Reading a nanobody interface one variant at a time

A methionine sits on a helix in the middle of this binding site, with valines and leucines around it and acidic side chains to one side. It belongs to the target, a carrier domain-containing protein from Mollicutes, and the binder is a nanobody. All structures and outcomes here come from comparing computer-predicted interfaces, not from measurements.

The target sequence is: MAIYNQIVKELKSRGAKGNITKDSEFKSLGLDSLDLMDMVVTLEEKLNIRISDDQLLSLRTIDDLLKVIEELQ

The starting nanobody is: QGQLVESGGGLVQPGGSLRLSCADAGSLFSISIMAWYRQAPGKERELVARIYANGKANYADFVKGRFTISRDNAKSTLYLQMNSLKPEDTAMYYCARILYTDSGWQQYWGQGTRVTVSA

Co-folded model of the target and the binder:
């Protein structure tokens, strides 16, 4: 739950649009590649984790990212 | 255009150094995660190092300070400085670009440059 709120906070701080839910797809949020990369770097730093390239390639929804982070903690 | 072209590979003695380069002809370099991977004969391709657009770098544990990844966004070029080379570093080295697109996160590969470390 706290990780989800952190993800939403990072998305909104970068200008993500709409009502964000776990089922929201990253492509629907209006963020560009650099915004999403900055979010990933920030989450890695704040949570002391490393998200692999293969894990990045698997991400479609917010829930996908949440599950990856939960696996890495 | 948009191709990744590696260079700088070759034959080197143990303890030697090489500098690999990867030229990215496209306009997407500056907004991409860039990485070096390697594949030794009979082994799976493995991450060597990756570098975010902001310059933050991560290294595989086996690198142990011997290699340095860097990028020059103005020249759209990725580098790998390889020092203290060991026979175990013998592999094909690949440049990769990781980028978020309308189709999600995507990974693009160069054709590779061969590094051989032997006496």

Residues are numbered sequentially along each chain, not by an antibody scheme. Every replacement is in the binder, and each variant is compared with the baseline, the best design so far.

The first variant changes lysine 56 to tryptophan and glutamine 106 to glutamate. Lys56, in the CDR2 loop, forms a salt bridge with target Glu45, while Gln106, in CDR3, only grazes target Leu57. Computed binding drops sharply. Trp56 rests against target Val41 and Glu45, so a charge pair is lost as negative charge is added near an acidic surface, and either could hurt.

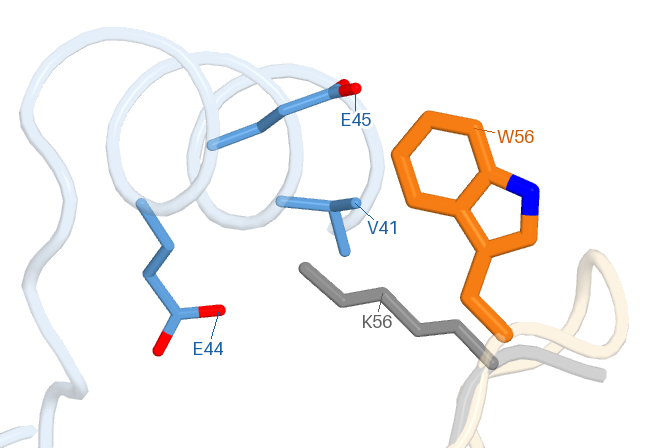
Lysine 56 to tryptophan, with the old side chain in gray, the new one in orange and target Val41, Glu44 and Glu45 in blue. Here and below, any dashes link polar atoms that lie close in one sampled model; some don't hold up in repeat predictions, and the text doesn't count them.

Next come serine 32 to isoleucine, arginine 50 to histidine, leucine 99 to glutamine and glutamine 107 to lysine. Binder Arg50, in CDR2, pairs with target Glu44 and Asp53 and hydrogen-bonds to the Ile51 backbone. Gln107 lies on target Leu57, while Ser32 and Leu99 brush target Met37 and Ser33, respectively. The variant comes out far behind in the prediction. The model cannot place it reliably, so no contacts explain the loss.

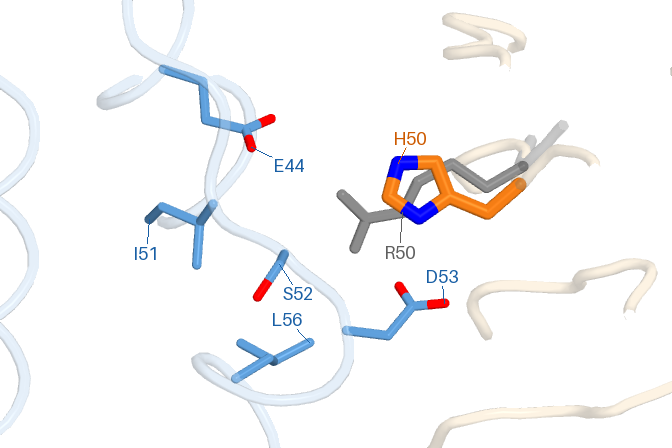
Arginine 50 to histidine, near target Glu44, Ile51 and Asp53.

Another variant combines asparagine 58 to isoleucine, isoleucine 98 to leucine, leucine 99 to glycine and glutamine 107 to arginine. The old residues meet target Arg50, Asp53, Ser33 (faintly) and Leu57, in that order. The modelled interaction gets much weaker. Arg107 gains a salt bridge to target Asp54 and Leu98 reaches target Leu56 and Leu57, but binder Tyr52 and Ala53 leave target Met37. A flexible glycine may unsettle CDR3, though its effect is not isolated.

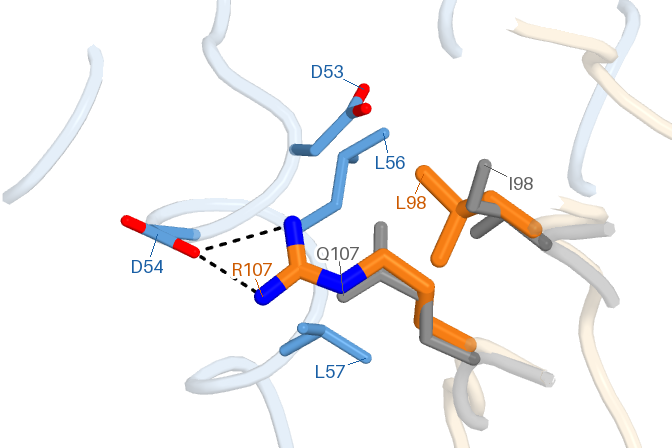
Isoleucine 98 to leucine and glutamine 107 to arginine, with target Asp53, Asp54, Leu56 and Leu57.

Asparagine 58 to aspartate is then paired with tyrosine 100 to methionine. Asn58 touches target Arg50. Tyr100, in CDR3, nestles against target Phe26, Ser33 and Leu36 and hydrogen-bonds to the Lys27 backbone. By the model, this variant is less likely to bind. Met100 keeps those neighbors but loses the ring and that bond, while Asp58 sits near target Glu44, where like charges probably repel.

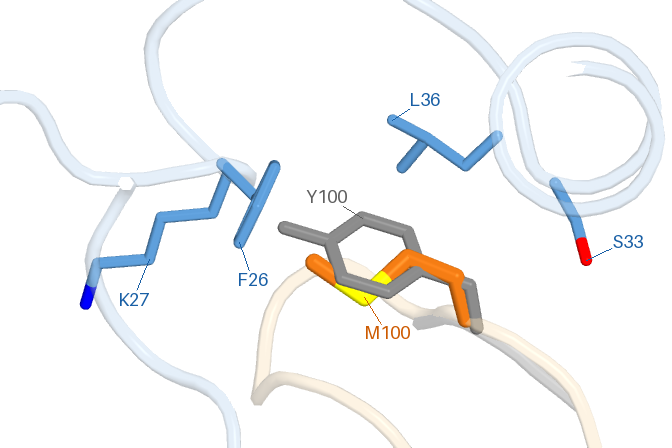
Tyrosine 100 to methionine, among target Phe26, Lys27, Ser33 and Leu36.

Asparagine 58 to aspartate returns alongside isoleucine 98 to lysine, altering the contacts with target Arg50 and Asp53. Computed binding falls a long way. Lys98 forms a salt bridge with target Asp53, but Asp58 again approaches target Glu44 and now leaves target Arg50. Repulsion, or the cost of burying a lysine, may outweigh the new pair.

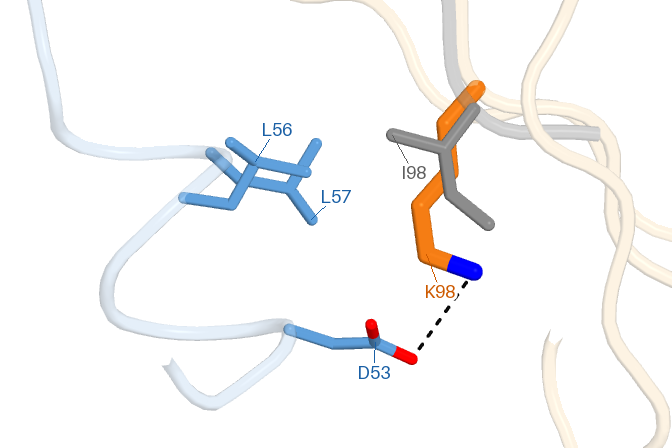
Isoleucine 98 to lysine, beside target Asp53, Leu56 and Leu57.

The next variant takes lysine 56 to histidine, tyrosine 100 to leucine, tryptophan 105 to valine and glutamine 107 to arginine. Trp105, in CDR3, covers target Leu56 and Leu57, and the others meet target Glu45, the Phe26 patch and Leu57. The prediction puts it far behind, with no dependable arrangement of the complex. Removing two large aromatic side chains is a plausible cause.

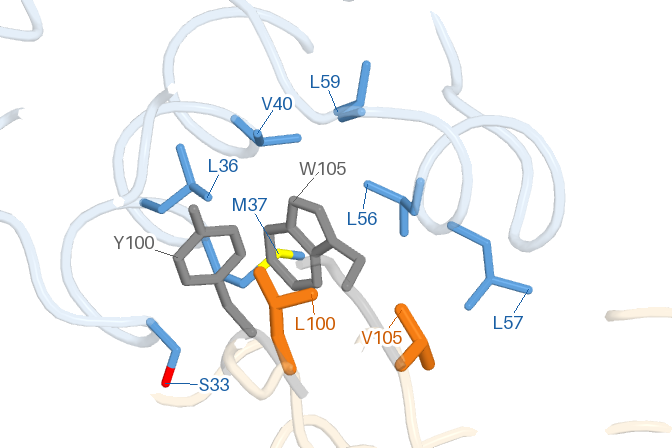
Tyrosine 100 to leucine and tryptophan 105 to valine, with target Ser33, Leu36, Met37, Leu56 and Leu57.

Aspartate 102 to glutamate comes with tryptophan 105 to methionine. Asp102 hardly reaches target Lys27, whereas Trp105 lies across target Leu56 and Leu57. Binding becomes much less likely by the model, which finds no convincing placement. The lost ring is the likelier culprit, since the other replacement is conservative and peripheral, but they are not tested separately.

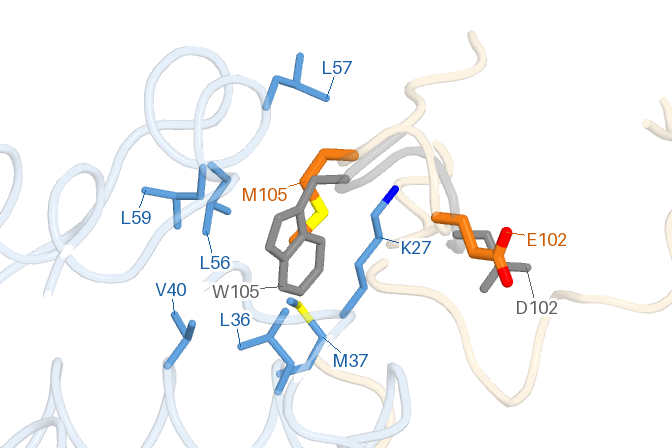
Tryptophan 105 to methionine and aspartate 102 to glutamate, with target Lys27, Met37, Leu56 and Leu57.

Asparagine 54 to methionine alters a CDR2 residue that only skims target Val41. The modelled interaction gets stronger, and this variant becomes the baseline. Met54 settles on target Met37 and Val41, and binder Trp105 also reaches that methionine. A longer, nonpolar side chain probably suits this greasy helix face better than a short amide that prefers water.

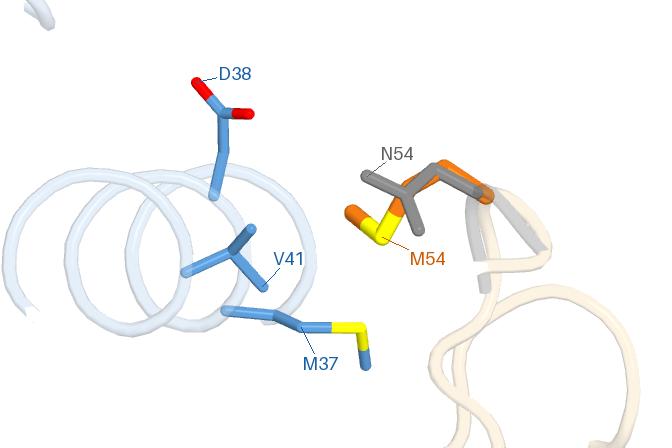
Asparagine 54 to methionine, beside target Met37, Asp38 and Val41.

Isoleucine 98 to leucine is now tried alone, at a CDR3 position resting on target Asp53. Computed binding is essentially unchanged, and the baseline keeps Ile98. Leu98 adds target Leu56 and Leu57 to its neighbors, but binder Trp105 loses target Met37, so gain and loss may cancel.

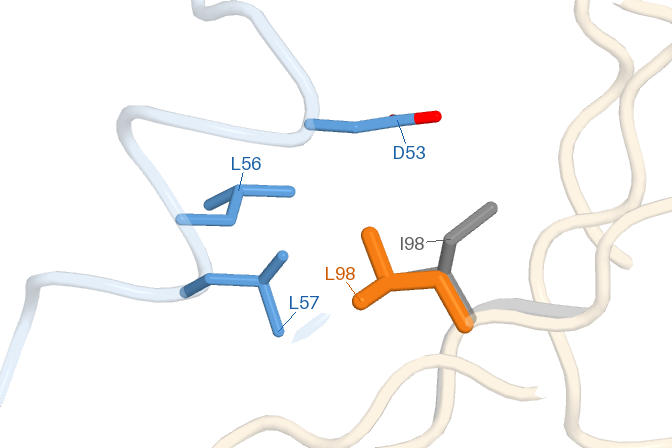
Isoleucine 98 to leucine, with target Asp53, Leu56 and Leu57.

Isoleucine 31 to proline accompanies tyrosine 100 to leucine. Ile31, in CDR1, touches target Leu34, and Tyr100 occupies the patch around target Phe26. This pair trails badly in the prediction. Pro31 retains its contact, but Leu100 loses target Phe26 and the bond to Lys27. Leucine seems too short here, and proline may also constrain its loop.

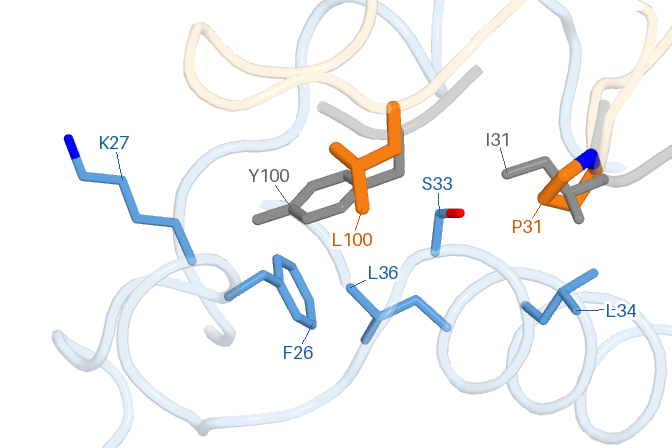
Tyrosine 100 to leucine and isoleucine 31 to proline, with target Phe26, Ser33, Leu34 and Leu36.

In CDR2, lysine 56 to aspartate joins tyrosine 59 to glutamine. Lys56 pairs with target Glu45, and the Tyr59 backbone hydrogen-bonds to target Arg50. The modelled interaction weakens greatly. Asp56 now faces a like charge, Gln59 makes no lasting contact, and binder Met54 slips off target Val41. Reversing the charge probably pushes this loop away.

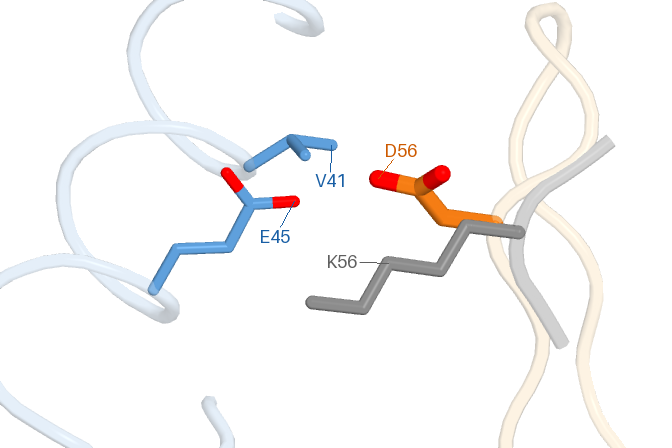
Lysine 56 to aspartate, near target Val41 and Glu45.

Asparagine 58 to glutamate changes only a residue leaning on target Arg50. Computed binding goes down. Glu58 makes a salt bridge with that arginine but also comes close to target Glu44. As with aspartate here, the neighboring acid appears to make a negative charge costly, even when a positive partner is available.

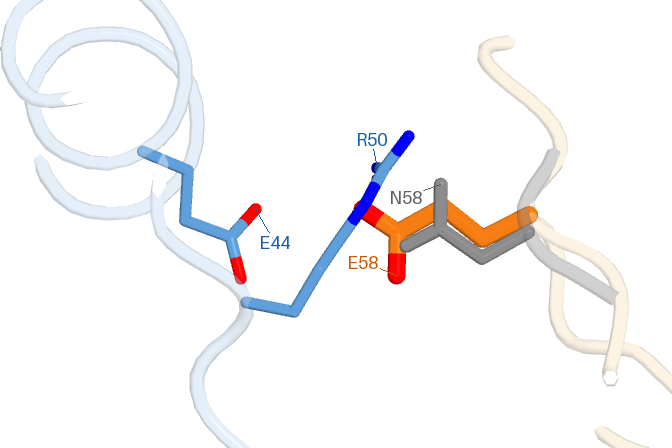
Asparagine 58 to glutamate, with target Glu44 and Arg50.

Serine 30 to threonine, isoleucine 31 to threonine, isoleucine 98 to valine and glutamine 107 to threonine come together. Ser30 brushes target Leu34 and Ile31 rests on it, while Ile98 and Gln107 meet target Asp53 and Leu57. The model rates this variant far less likely to bind and gives no trustworthy structure. Trimming several contacting side chains may add up, but that is conjecture.

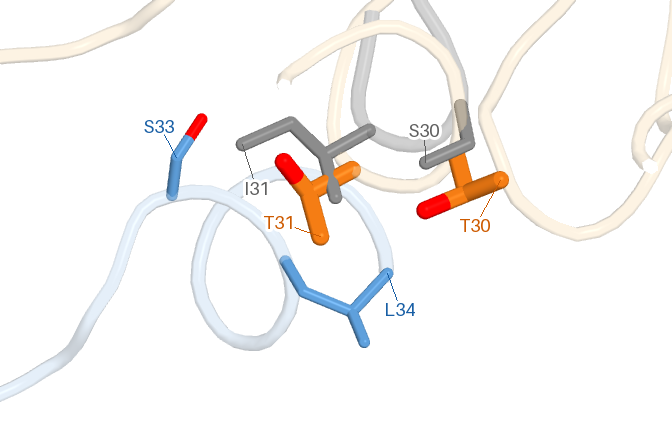
Isoleucine 31 to threonine and serine 30 to threonine, near target Ser33 and Leu34.

Another variant changes isoleucine 31 to arginine and tryptophan 105 to phenylalanine. Ile31 contacts target Leu34, and Trp105 spans target Met37, Leu56 and Leu57. It comes out behind in the prediction. Arg31 keeps its neighbor and Phe105 holds both leucines, but target Met37 loses contact with binder positions 52, 53 and 105. The smaller ring may be only a partial substitute, although the arginine could contribute.

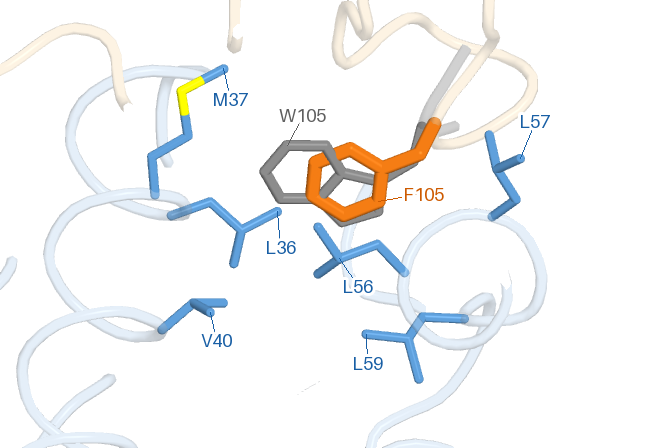
Tryptophan 105 to phenylalanine, among target Leu36, Met37, Leu56 and Leu57.

Tyrosine 52 to asparagine replaces a CDR2 residue that lies on target Met37 and Val41 and hydrogen-bonds to Glu44. Computed binding plunges, and the binder has no reliable position. This single replacement shows how much the prediction depends on Tyr52, probably because a small amide cannot cover the nonpolar helix face.

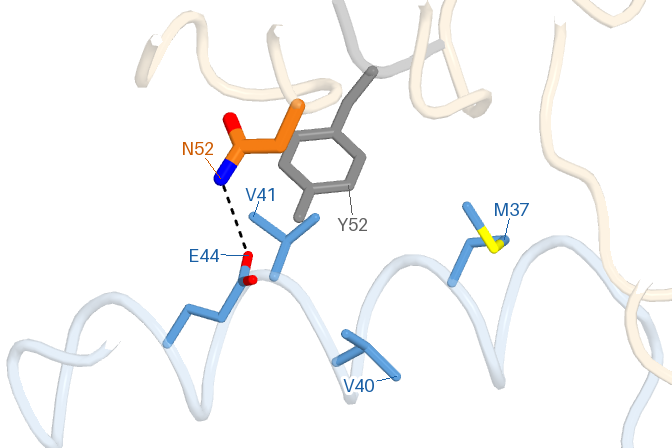
Tyrosine 52 to asparagine, with target Met37, Val40, Val41 and Glu44.

Next are serine 32 to alanine, alanine 53 to glycine, isoleucine 98 to leucine and leucine 99 to serine. Ala53 touches target Met37 and Ser32 grazes it, while Ile98 meets target Asp53 and Leu99 skims target Ser33. A much weaker modelled interaction results. Leu98 again reaches the target leucines, but the other new residues lack steady contacts, and binder Tyr52 and Met54 leave target Met37. Since Leu98 alone is neutral, the three smaller side chains may be failing to support the loops.

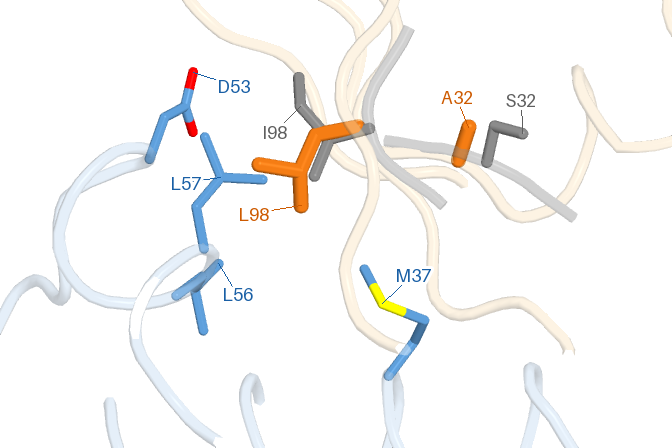
Isoleucine 98 to leucine and serine 32 to alanine, with target Met37, Asp53, Leu56 and Leu57.

Arginine 50 to histidine is now paired with glutamine 107 to arginine. Binder Arg50 bridges target Glu44 and Asp53, and Gln107 lies on target Leu57. The variant comes out ahead in the prediction, and both replacements join Met54 in the baseline. His50 hydrogen-bonds to target Asp53, while Arg107 keeps its leucine contact and adds a salt bridge to target Asp54. Binder Tyr52 also reaches target Val40. These gains may outweigh the salt bridges lost at binder positions 50 and 56. Both replacements appear earlier in losing variants, a reminder that a group's outcome does not judge each member.

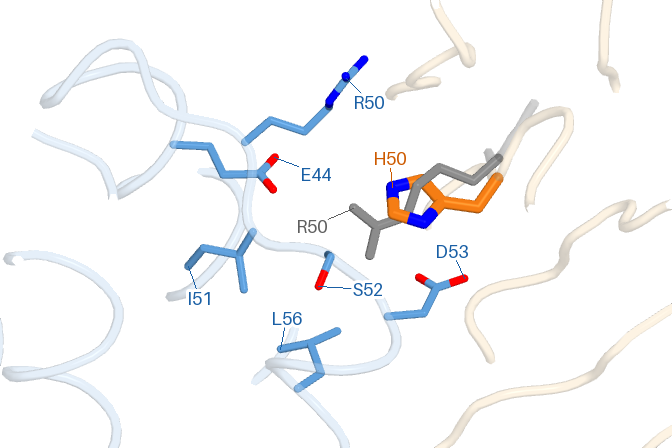
Arginine 50 to histidine, near target Glu44, Ile51, Asp53 and Leu56.

The next variant carries leucine 28 to threonine, isoleucine 33 to leucine, leucine 99 to isoleucine and tyrosine 100 to phenylalanine. Leu28 has no stable contact, Ile33 touches target Met37, Leu99 grazes target Ser33, and Tyr100 fills the target's Phe26 patch. Computed binding goes up, and all four enter the baseline. The first three positions keep their contact patterns. Phe100 keeps the patch and rests against target Lys27 without the hydrogen bond, suggesting that the ring matters more than the hydroxyl. Binder Tyr52 also loses its bond to target Glu44, so the contacts do not readily explain the gain.

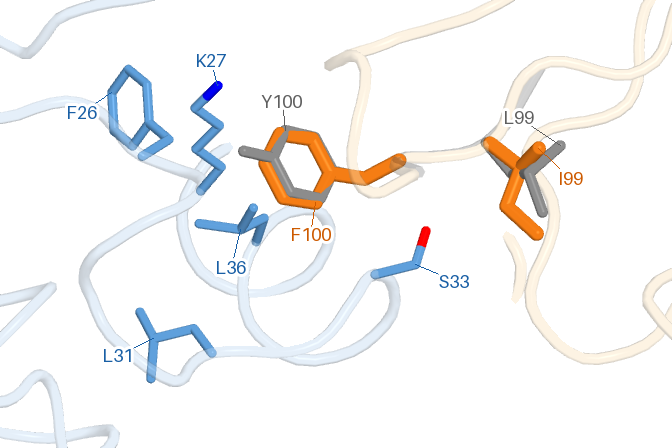
Tyrosine 100 to phenylalanine and leucine 99 to isoleucine, with target Phe26, Lys27, Ser33 and Leu36.

Phenylalanine 100 to leucine changes just the ring lying against target Phe26, Lys27, Ser33 and Leu36. The model finds binding less likely, so Phe100 stays. Leu100 holds target Ser33 and Leu36 but loses Phe26 and Lys27, which supports the idea that this patch rewards the reach and flat surface of an aromatic ring.

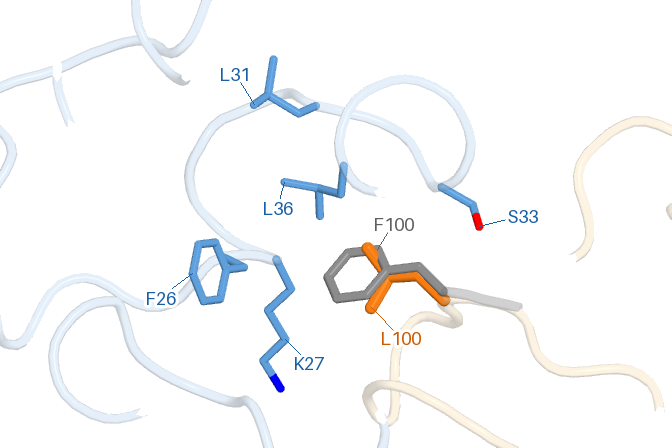
Phenylalanine 100 to leucine, among target Phe26, Lys27, Ser33 and Leu36.

The best design overall carries Thr28, Leu33, His50, Met54, Ile99, Phe100 and Arg107. It comes out far ahead of the start in the prediction, with a confidently modelled interface.

Its sequence is: QGQLVESGGGLVQPGGSLRLSCADAGSTFSISLMAWYRQAPGKERELVAHIYAMGKANYADFVKGRFTISRDNAKSTLYLQMNSLKPEDTAMYYCARIIFTDSGWQRYWGQGTRVTVSA

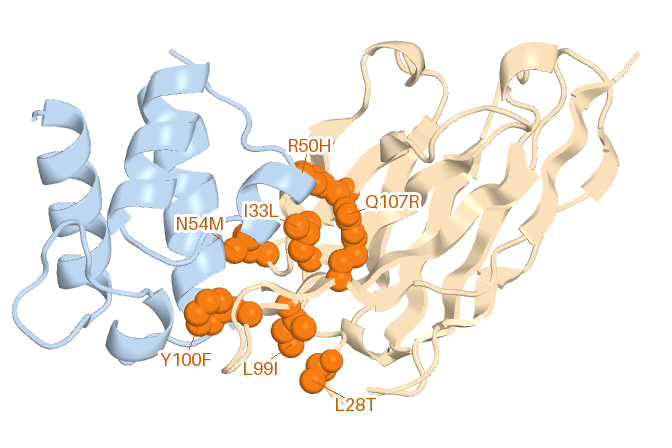
The final complex, with the target in pale blue, the binder in pale orange and side chains that differ from the start as orange spheres.

Against this target, the predictions favor broad nonpolar cover in the middle of the site. Binder Tyr52 and Met54 cover target Met37 and Val41, with binder Leu33 also on the methionine. Trp105 spans target Leu36, Met37, Leu56 and Leu57, and an aromatic ring at binder position 100 reaches target Phe26. Binder Ile31 adds a nonpolar contact with target Leu34.

Around that core, the favored design offers the target's acids hydrogen bonds or positive charges: His50 and framework Tyr37 for target Asp53, Arg107 for target Asp54, and Lys56 for target Glu44. The predictions disfavor variants that put acids at binder positions 56 or 58, shrink Leu99 to glycine or serine, or give up the aromatic rings at positions 52, 100 and 105, though several of these replacements are seen only in combination with others.